The binder is an antibody Fv that covers a mixed surface on its target, a lipoprotein from Erwiniaceae. Strands supply a greasy floor of leucine, isoleucine, methionine and aromatic side chains, and the loops around it carry acidic and basic residues. A good partner here has to fill the first and pair with the second.

Target sequence: MKKIMLLFLLILASCGSGDKLQFNLPGDANITLNSICINAKSGEILSYYLLSSSVNQYKKPLSMEDDIQKFYPNMCVFSRFEKNESYTLIYILDQKKYRVEFRVDHEGNIIKKFR

Starting binder, heavy chain variable domain (HC) and light chain variable domain (LC): VH: QVQLQESGPGLVKPSETLSLTCTVSGGDVDDDDYIWGWIRQPPGKGLEWIGSIFGVAFNLYNPSLKSRVTISVDTSKNQFSLKMNSMTAADTAVYYCARRDINFSPSSSSHTLPRGFYWGQGTLVTVSS VL: QSALTQPPSVSGAPGQRVAISCTGSSANNLGQGLVHWYQQLPRTAPKLLIYGNKPKTSGVPDRFSGSQSGTSASLVITGLQPEDEADYFCQSRTDDDSLWVFGTGTKVTVL

Backbone model:
């Protein structure tokens, strides 16, 4: 318990209520300033996502859906992404837990965090 | 095993605030694999979702109730709570706490704890003068 | 606010088939959400019976099955047994804001 709590403190910059340790697979998504669209194979099912941001210091989701069944190509999360903010998308695709992290710089460029 | 137990007063006066606590065993209330919820059922009637909390701070509420409802978490006691202001006779119901697992595994035939939706026993709250 | 619509009651003799519909209202469509089914015996908490269109645990008899198509879902009980007399609720989420929504409930009576 304490070791898990300490580990959460070490990664607070990208943490909100989403537990990074459980969503460890590198996600694959196409990001624009107003959408993040999960890349998936035909037949894969999106069952959950949570989008969080430094806009509110990761304290509330910007968007989330649980208990869904979305199929390719209906895999987009629509949100307005602001300059100088960071974003985390966690999602479940075919029962596997993925994460995508990115930020928007002061010029509006989208910068993905690599594994 | 997952166990959820509601506790709180069974009788509340009109206009007063209801406070209920759900004590959880079999899962941490701050674990983001779980959604923690409150549901109520007026006697002889259907189920009404009140609200949910993810981790310690992410809340969703039934829009018809959200102006008077707060759900919170106490990680040190492994509990989550419901506070509902301005109670009326229409709020008389059995109140359930519940855990919903985010990652359903329908192909799991494992001997591990089944994933799903777990309910407390329920507690009757009567609002009367 | 709005509940999913279910018939108030259905009945059948032992061994018969009964079906319970669950349909979205104009305010709540069954779109992207899985539909779950709960059995509630008298004076007890609801119990998850069907997760999506599949039984949730090994304790659920094979005579229970669920299906979902478009704006509706159905729970089917084949070979109705006296112990199946209970209230049954569907549950899903709203399409736009992921709020939980329950059905109005159906009382199954075994004749």
């Amino acid at each position: 318990m304490k070791k898990i709590m300490l580990l959460f403190l070490l990664i607070l910059a990208s943490c909100g209520s989403g537990d990074k340790l459980q969503f460890n697979l590198p996600g694959d998504a196409n990001i624009t300033l107003n959408s993040i669209c999960i890349n998936a194979k035909s037949g894969e099912i999106l069952s959950y996502y949570l989008l969080s941001s430094s806009v509110n210091q990761y304290k509330k989701p910007l968007s989330m859906e649980d208990d869904i069944q979305k199929f390719y190509p209906n895999m987009c999360v629509f949100s307005r992404f602001e300059k100088n903010e960071s974003y985390t998308l966690i999602y479940i695709l075919d029962q596997k837990k993925y994460r995508v992290e990115f930020r928007v710089d002061h010029e509006g460029n989208i910068i993905k965090k690599f594994r | 095993q997952v166990q959820l137990q509601e506790s709180g007063p069974g009788l509340v006066k009109p206009s007063e605030t209801l406070s209920l606590t759900c004590t959880v065993s079999g899962g941490d209330v701050d674990d983001d694999d779980y959604i923690w919820g409150w549901i109520r059922q007026p006697p002889g009637k259907g189920l009404e979702w009140i609200g949910s909390i993810f981790g310690v701070a992410f809340n969703l509420y039934n829009p018809s109730l959200k102006s008077r409802v707060t759900i919170s978490v106490d990680t040190s006691k492994n509990q989550f709570s419901l506070k509902m202001n301005s109670m009326t006779a229409a709020d008389t119901a059995v109140y359930y706490c519940a855990r919903r697992d985010i990652n359903f595994s329908p192909s799991s035939s494992s001997h591990t704890l089944p994933r799903g939706f777990y309910w407390g026993q329920g507690t009757l709250v009567t609002v009367s003068s | 606010q709005s509940a999913l619509t279910q018939p108030p009651s259905v009945s059948g003799a032992p061994g018969q088939r009964v079906a319970i519909s669950c349909t979205g209202s104009s305010a709540n469509n069954l779109g992207q959400g899985l539909v779950h089914w709960y059995q509630q015996l008298p004076r007890t908490a609801p119990k998850l019976l069907i997760y999506g269109n599949k039984p949730k645990t090994s304790g659920v008899p094979d005579r229970f099955s669920g299906s979902q198509s478009g704006t509706s879902a159905s729970l089917v009980i084949t070979g109705l047994q006296p112990e199946d007399e209970a209230d049954y609720f569907c549950q899903s989420r709203t399409d736009d804001d992921s709020l939980w929504v329950f059905g109005t409930g159906t009382k199954v009576t075994v004749l």

Residues are numbered sequentially along each chain, not by an antibody scheme. All structures here are computer predictions, and each outcome is likewise computed, from the modelled binding interface, not measured.

In the starting model, HC Phe54 and HC Phe58 in CDR-H2 cover target Leu50, with Met64 beside the first and Tyr58, Lys59, Lys60 and Pro61 around the second. HC Arg100 in CDR-H3 forms salt bridges with target Asp66 and Asp67, and HC Asp33 in CDR-H1 forms one with target Lys97. HC Ile102 and HC Asn103 lie against the strands. From the light chain, Arg93 pairs with target Glu65, while Leu34, His36 and Ser98 line the neighboring loop.

**Trial 1**

Effect on affinity, HC Ala57Met + HC Arg100Gln + HC Ser105Pro: strongly detrimental, by prediction. The running best is unchanged. Before the replacements, Arg100 bridges target Asp66 and Asp67, Ser105 hydrogen-bonds to target Gln95, and Ala57 only grazes Lys59. The new side chains cannot be placed reliably. Glutamine is uncharged, so losing the salt bridges probably contributes, though the three changes are not separated.

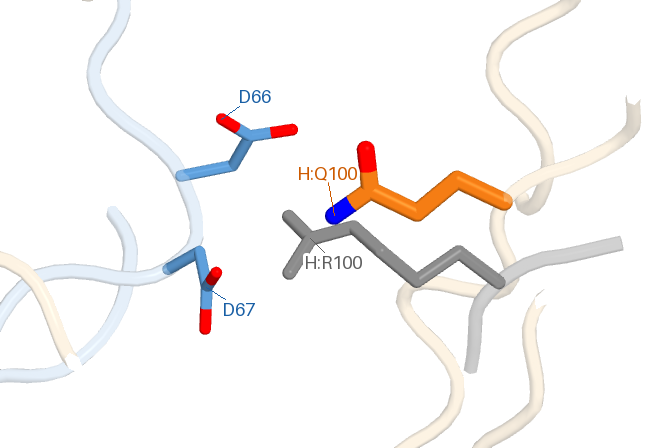
Close-up of HC Arg100Gln, with the old side chain gray, the new one orange and target Asp66 and Asp67 blue. In every panel, a dashed line is a polar contact in that particular model; a bond that most other predictions lack is treated as absent in the text.

**Trial 2**

According to the prediction, HC Leu60Ile makes the binder no better or worse at holding the target, and it is not carried forward. Leu60, in CDR-H2, has only slight contact with target Met64, whereas Ile60 rests against both Pro61 and Met64. Elsewhere, HC Asn103 loses its packing on Ile92, and LC Ser98 loses its hydrogen bond to the backbone of Met64. These gains and losses may offset each other, as the two side chains are similar in size and greasiness.

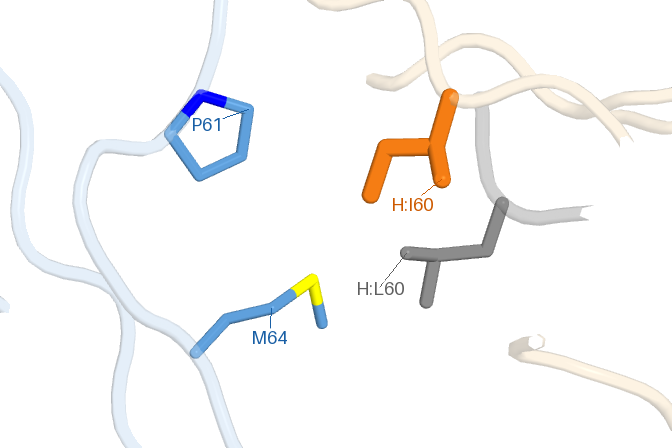
Close-up of HC Leu60Ile beside target Pro61 and Met64.

**Trial 3**

HC Phe54Met + HC Ile102Ala + HC Ser107Tyr is expected to weaken binding, and the running best stands. Phe54 covers target Leu50 and Met64, Ile102 packs against Tyr48, and Ser107 sits at the edge near Gln95. The model does not settle where the replacements go. Alanine is much smaller than isoleucine, so a poorer fill over Tyr48 is one likely cost, but the trial cannot say which change matters most.

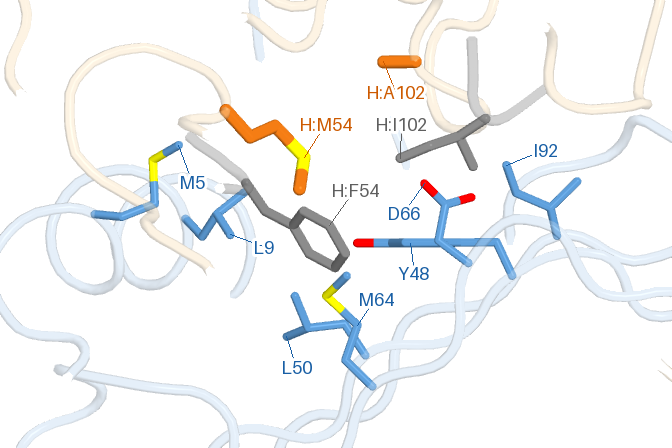
Close-up of HC Phe54Met and HC Ile102Ala, with target Met5, Leu9, Tyr48, Leu50, Met64, Asp66 and Ile92.

**Trial 4**

After HC Asp28Ser + HC Asn103Leu, the binder is predicted to show a loss in affinity relative to the running best, which stays in place. Asp28, in CDR-H1, has no lasting contact with the target. Asn103, in CDR-H3, packs on target Ile92 and Lys97. Neither new residue has a dependable position, so the contacts leave the loss unexplained and do not assign it to either change.

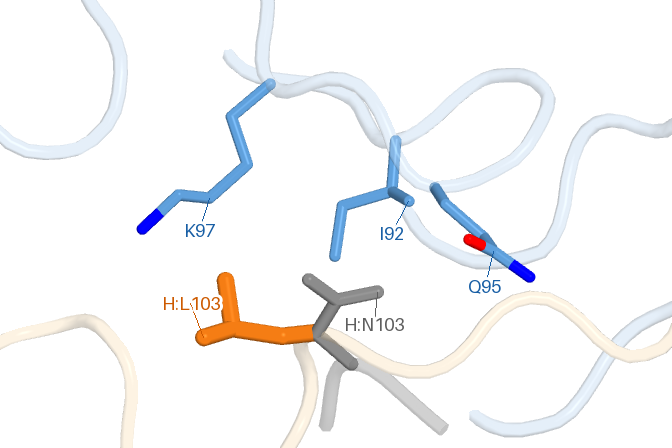
Close-up of HC Asn103Leu beside target Ile92, Gln95 and Lys97.

**Trial 5**

Effect on affinity, HC Ile35Asn + LC Ser98His: detrimental, by prediction. Neither change is kept. Ile35, in CDR-H1, lightly meets target Asp66. Ser98, in CDR-L3, packs on Met64, and its side chain hydrogen-bonds to that residue's backbone. Histidine is far bulkier than serine and may not fit the same space, but its modelled position is uncertain and the asparagine could be equally to blame.

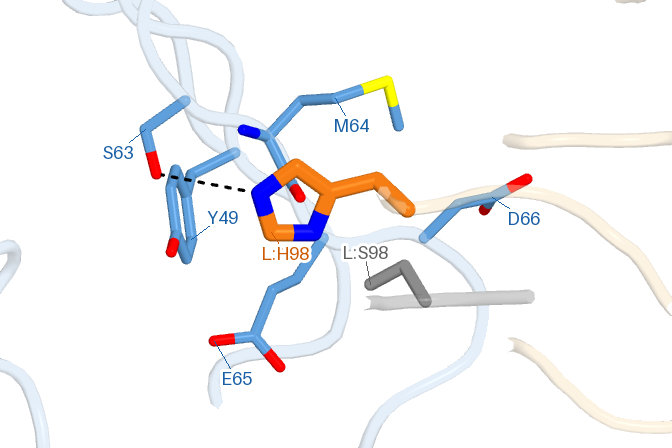
Close-up of LC Ser98His beside target Tyr49, Ser63, Met64, Glu65 and Asp66.

**Trial 6**

According to the prediction, HC Asp33Glu + LC Arg93Leu makes the binder worse at holding the target, so the running best does not move. Asp33 packs on target Gln22 and forms a salt bridge with Lys97; Arg93, in CDR-L3, forms one with Glu65. Glutamate keeps the negative charge on a longer side chain, while leucine carries no charge to offer Glu65. That second loss is a plausible cause, though the new contacts are unresolved and the changes come together.

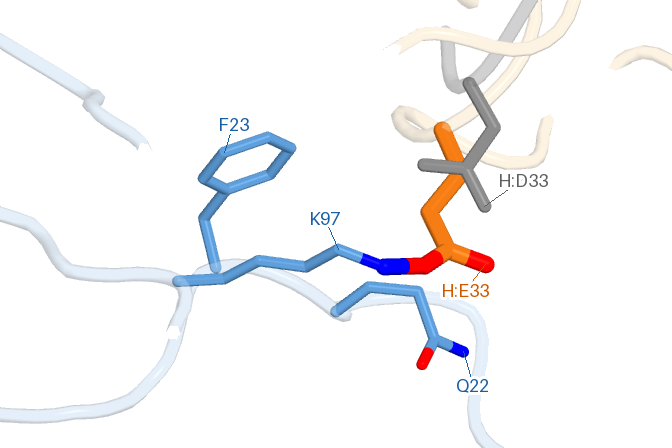
Close-up of HC Asp33Glu beside target Gln22, Phe23 and Lys97.

**Trial 7**

HC Phe58Leu + HC Arg100Tyr is expected to weaken binding by a large margin, and it is set aside. Phe58 spreads over target Leu50, Tyr58, Lys59, Lys60 and Pro61, and Arg100 holds Asp66 and Asp67. Tyrosine has no positive charge for those aspartates, and leucine lacks phenylalanine's ring. Either shortfall could matter; the prediction gives no trustworthy placement for the new side chains.

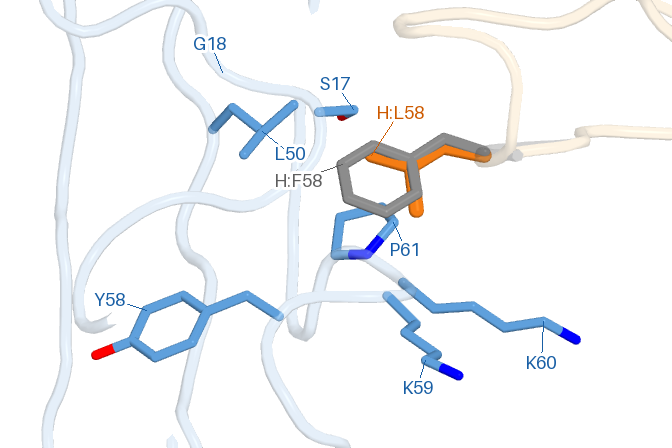
Close-up of HC Phe58Leu, the variant laid onto the earlier design's pose, with target Ser17, Gly18, Leu50, Tyr58, Lys59, Lys60 and Pro61.

**Trial 8**

After HC Arg100Asn + HC Ser105Asn, the binder is predicted to show a large loss in affinity relative to the running best, which remains as it was. The residues replaced are the partner of target Asp66 and Asp67 and the hydrogen-bonding partner of Gln95. Asparagine is short and neutral, so it cannot restore the charge pairing at position 100. This probably weighs on the result, but the share due to position 105 is unknown.

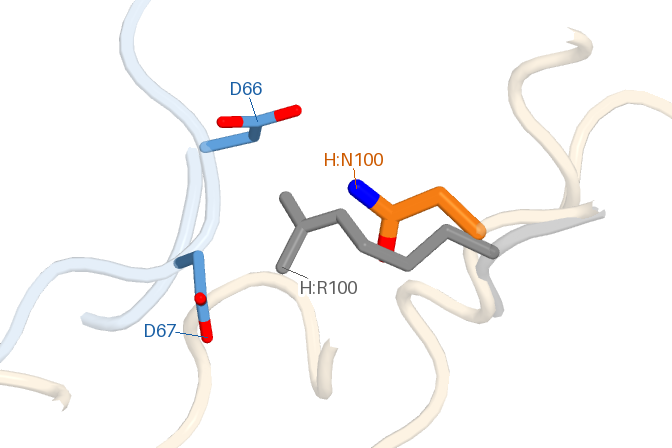
Close-up of HC Arg100Asn, the variant laid onto the earlier design's pose, with target Asp66 and Asp67.

**Trial 9**

Effect on affinity, HC Phe54Ser: detrimental, by prediction. The phenylalanine stays. It packs on target Leu50 and Met64, and this time it is the only residue changed, so the loss belongs to this position. Serine is small and polar, and it likely leaves the greasy surface poorly covered, although its own contacts are not reliably modelled.

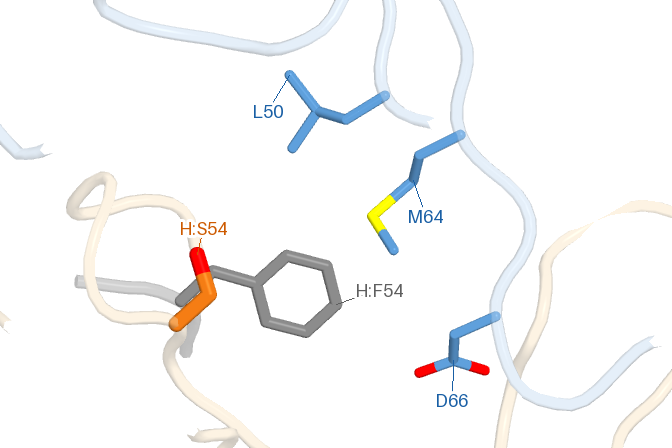
Close-up of HC Phe54Ser beside target Leu50, Met64 and Asp66.

**Trial 10**

According to the prediction, HC Val56Gly + HC Ile102Leu makes the binder better at holding the target. Both replacements are carried forward as the new running best. Position 56, in CDR-H2, has no steady contact before or after. At position 102, leucine packs on target Tyr48 just as isoleucine does, while neighboring HC Asn103 loses its packing on Ile92. The contacts do not explain the gain, and the two changes are not told apart.

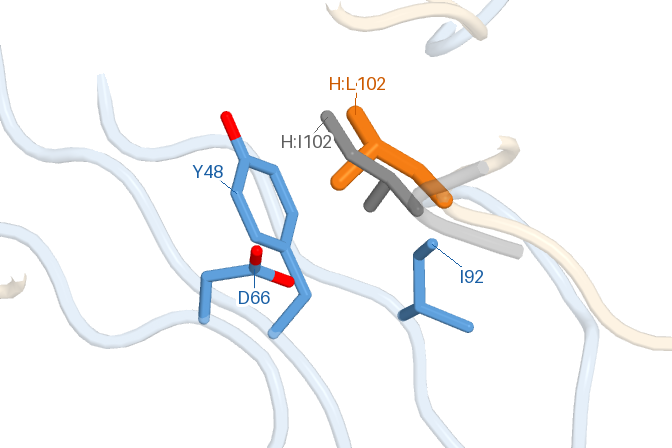
Close-up of HC Ile102Leu beside target Tyr48, Asp66 and Ile92.

**Trial 11**

HC Pro106Asn + LC Leu34Lys is expected to weaken binding, and neither replacement is kept. LC Leu34, in CDR-L1, packs on target Asp67 and shares a backbone-to-backbone hydrogen bond with it; Lys34 merely skims Asp67 and Gln69. HC Pro106 gives up a faint contact with Gln95. HC Phe54 gains packing on Leu50 and LC Leu99 on Met64, but HC Asp32 loses Leu21 and LC Ser98 loses Met64. The weaker hold at LC position 34 may be part of the cost, despite lysine's suitable charge.

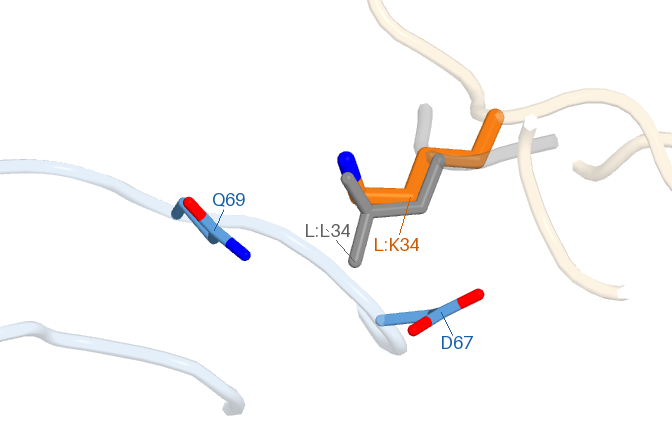
Close-up of LC Leu34Lys beside target Asp67 and Gln69.

**Trial 12**

After HC Ser105Thr + HC Ser109Arg + LC Trp100Lys, the binder is predicted to show a gain in affinity over the running best, and all three replacements are carried forward. LC Trp100, in CDR-L3, brushes target Asp66, whereas Lys100 forms a salt bridge with it. Thr105 keeps the light contact with Gln95, and position 109 touches nothing steadily. HC Asp32 gains a salt bridge with Lys97, HC Ile35 packs on Asp66 and HC Phe54 on Leu21. In exchange, HC Asp31 loses packing on Gln22, and HC Asp33 on Gln22 and Lys97. The opposite charges at LC position 100 offer a likely reason, though not an isolated one.

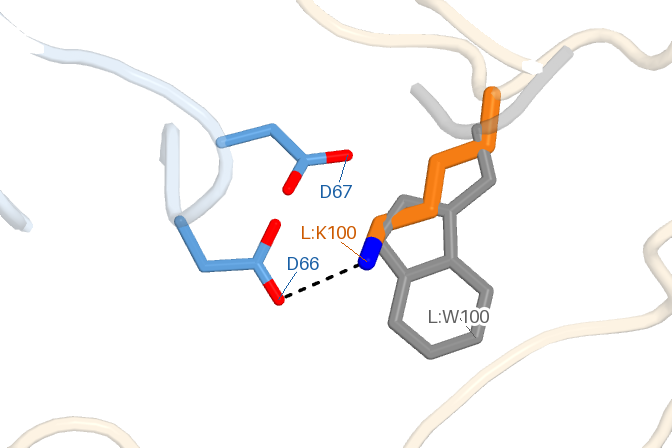
Close-up of LC Trp100Lys, the old binder laid onto the new pose, with target Asp66 and Asp67.

**Trial 13**

Effect on affinity, HC Gly55Tyr + HC Arg100Tyr: strongly detrimental, by prediction. The running best is retained. Arg100 now bridges target Asp67; Tyr100 still packs on that residue and hydrogen-bonds to it, but without a positive charge. Tyr55 loses Gly55's slight contact with Leu21. The whole pose shifts: HC Thr105 gains packing on Gln95, while HC Ile35 leaves Asp66, HC Phe54 leaves Phe23 and HC Leu102 leaves Ile92. A hydrogen bond probably does not make up for the lost charge pair, though the bulky Tyr55 may also contribute.

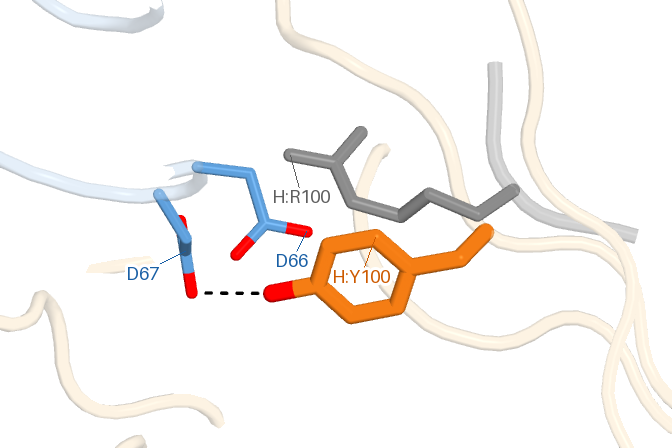
Close-up of HC Arg100Tyr, the old binder laid onto the new pose, with target Asp66 and Asp67.

**Trial 14**

According to the prediction, HC Phe58Arg + HC Asn103Asp makes the binder much worse at holding the target, and both replacements are dropped. Phe58 now lies on target Leu21, Leu50 and Pro61, and Asn103 lightly meets Ile92, Gln95 and Lys97. Arginine brings a charge into largely greasy surroundings, a probable penalty. The new side chains are not placed with confidence, and the aspartate's part remains open.

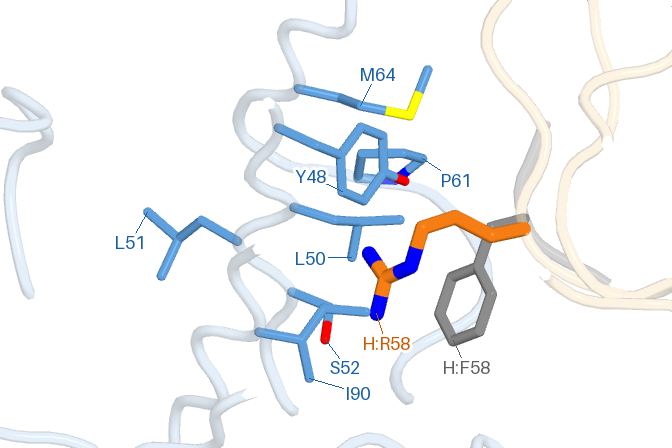
Close-up of HC Phe58Arg, the variant laid onto the earlier design's pose, with target Tyr48, Leu50, Leu51, Ser52, Pro61, Met64 and Ile90.

**Trial 15**

HC Asn103Leu is expected to improve binding, and it joins the running best. Asn103 makes only loose contact with target Ile92, Gln95 and Lys97; Leu103 packs firmly on Ile92 and Gln95, and neighboring HC Phe104 gains packing on Gln95. Leucine's greasy side chain plausibly suits Ile92 better than polar asparagine does. The same replacement appears in the losing pair of Trial 4, but there it comes with Asp28Ser and in an earlier background, and either difference could account for the contrast.

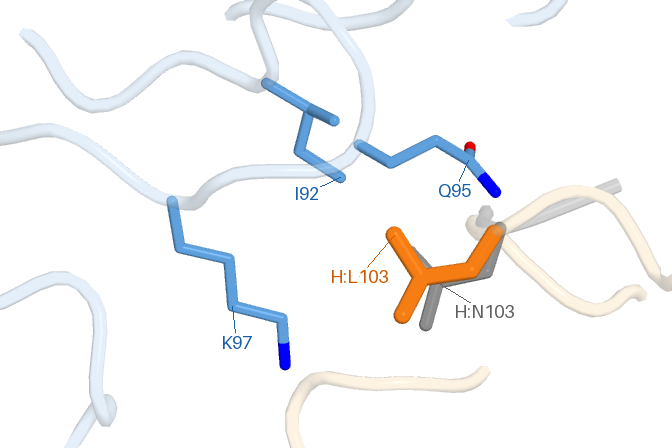
Close-up of HC Asn103Leu beside target Ile92, Gln95 and Lys97.

**Trial 16**

After HC Asp32Tyr + HC Leu60Val, the binder is predicted to show a loss in affinity relative to the running best, which is kept. Asp32 forms a salt bridge with target Lys97; Tyr32 cannot, though it packs on Asp19, Gln22, Phe23 and Ile90. Val60 has a thinner contact with Met64 than Leu60. HC Arg100 switches its salt bridge from Asp67 to Asp66, and HC Phe54 and HC Phe58 both lose Leu21. The missing negative charge opposite Lys97 is a likely factor, with the smaller valine a possible second.

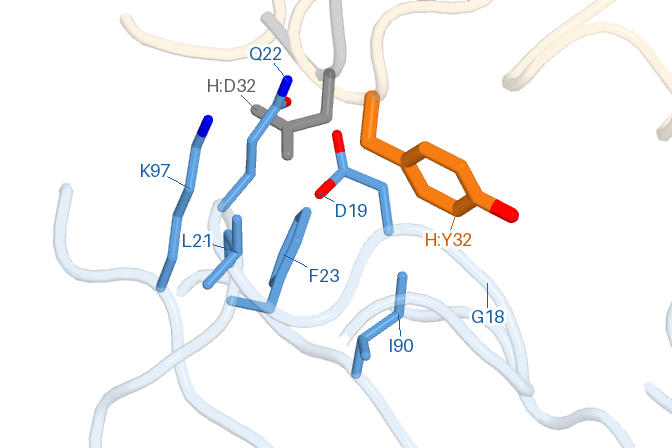
Close-up of HC Asp32Tyr beside target Gly18, Asp19, Leu21, Gln22, Phe23, Ile90 and Lys97.

**Trial 17**

Effect on affinity, HC Phe58Tyr + LC Lys54Arg: none expected. The replacements are not carried forward. Tyr58 keeps Phe58's packing on target Leu50 and Pro61 but loses Leu21. LC position 54, in CDR-L2, has no steady contact with either residue. Tyrosine retains the aromatic ring, which may be why the pair holds level.

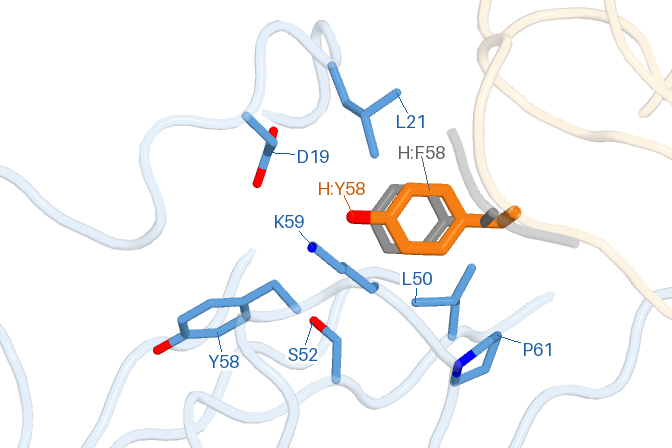
Close-up of HC Phe58Tyr beside target Asp19, Leu21, Leu50, Ser52, Tyr58, Lys59 and Pro61.

**The best design**

The overall best is the running best from Trial 15. It carries HC Val56Gly, Ile102Leu, Asn103Leu, Ser105Thr and Ser109Arg, with LC Trp100Lys. It is predicted to bind far better than the start, with moderate confidence in the modelled interface.

Final binder, HC and LC: VH: QVQLQESGPGLVKPSETLSLTCTVSGGDVDDDDYIWGWIRQPPGKGLEWIGSIFGGAFNLYNPSLKSRVTISVDTSKNQFSLKMNSMTAADTAVYYCARRDLLFTPSSRSHTLPRGFYWGQGTLVTVSS VL: QSALTQPPSVSGAPGQRVAISCTGSSANNLGQGLVHWYQQLPRTAPKLLIYGNKPKTSGVPDRFSGSQSGTSASLVITGLQPEDEADYFCQSRTDDDSLKVFGTGTKVTVL

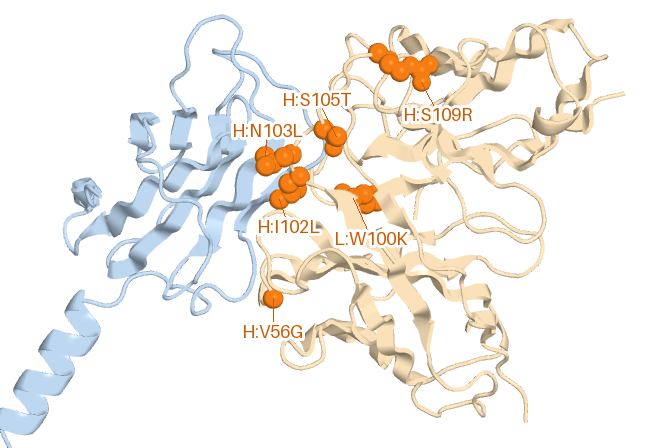
The whole final complex, target pale blue and binder pale orange, with the side chains that differ from the start as orange spheres.

**What this target wants from a binder**

The predictions favor a positive charge facing target Asp66 and Asp67. Every trial that replaces HC Arg100, whether with glutamine, asparagine or tyrosine, loses heavily, though never as a single change. LC Lys100 adds a second positive charge at Asp66, within a winning group.

Opposite target Lys97, they favor acidic residues at HC 32 and 33; replacements at both sit in losing pairs. LC Arg93 similarly suits Glu65.

Over the greasy strands, HC Phe54 is the clearest need, since serine alone costs affinity there. HC 58 favors an aromatic ring: tyrosine holds level, while leucine and arginine fall in losing pairs. Leucine suits HC 103 in the final background, and HC 102 accepts it within a winning pair. At HC 60, isoleucine matches leucine, while valine appears only in a losing pair.

What to avoid is stripping charge from the acidic and basic contacts, or putting small or polar side chains over the greasy floor. More tentatively, LC Leu34 and LC Ser98 are best left alone, as their replacements occur only in losing pairs.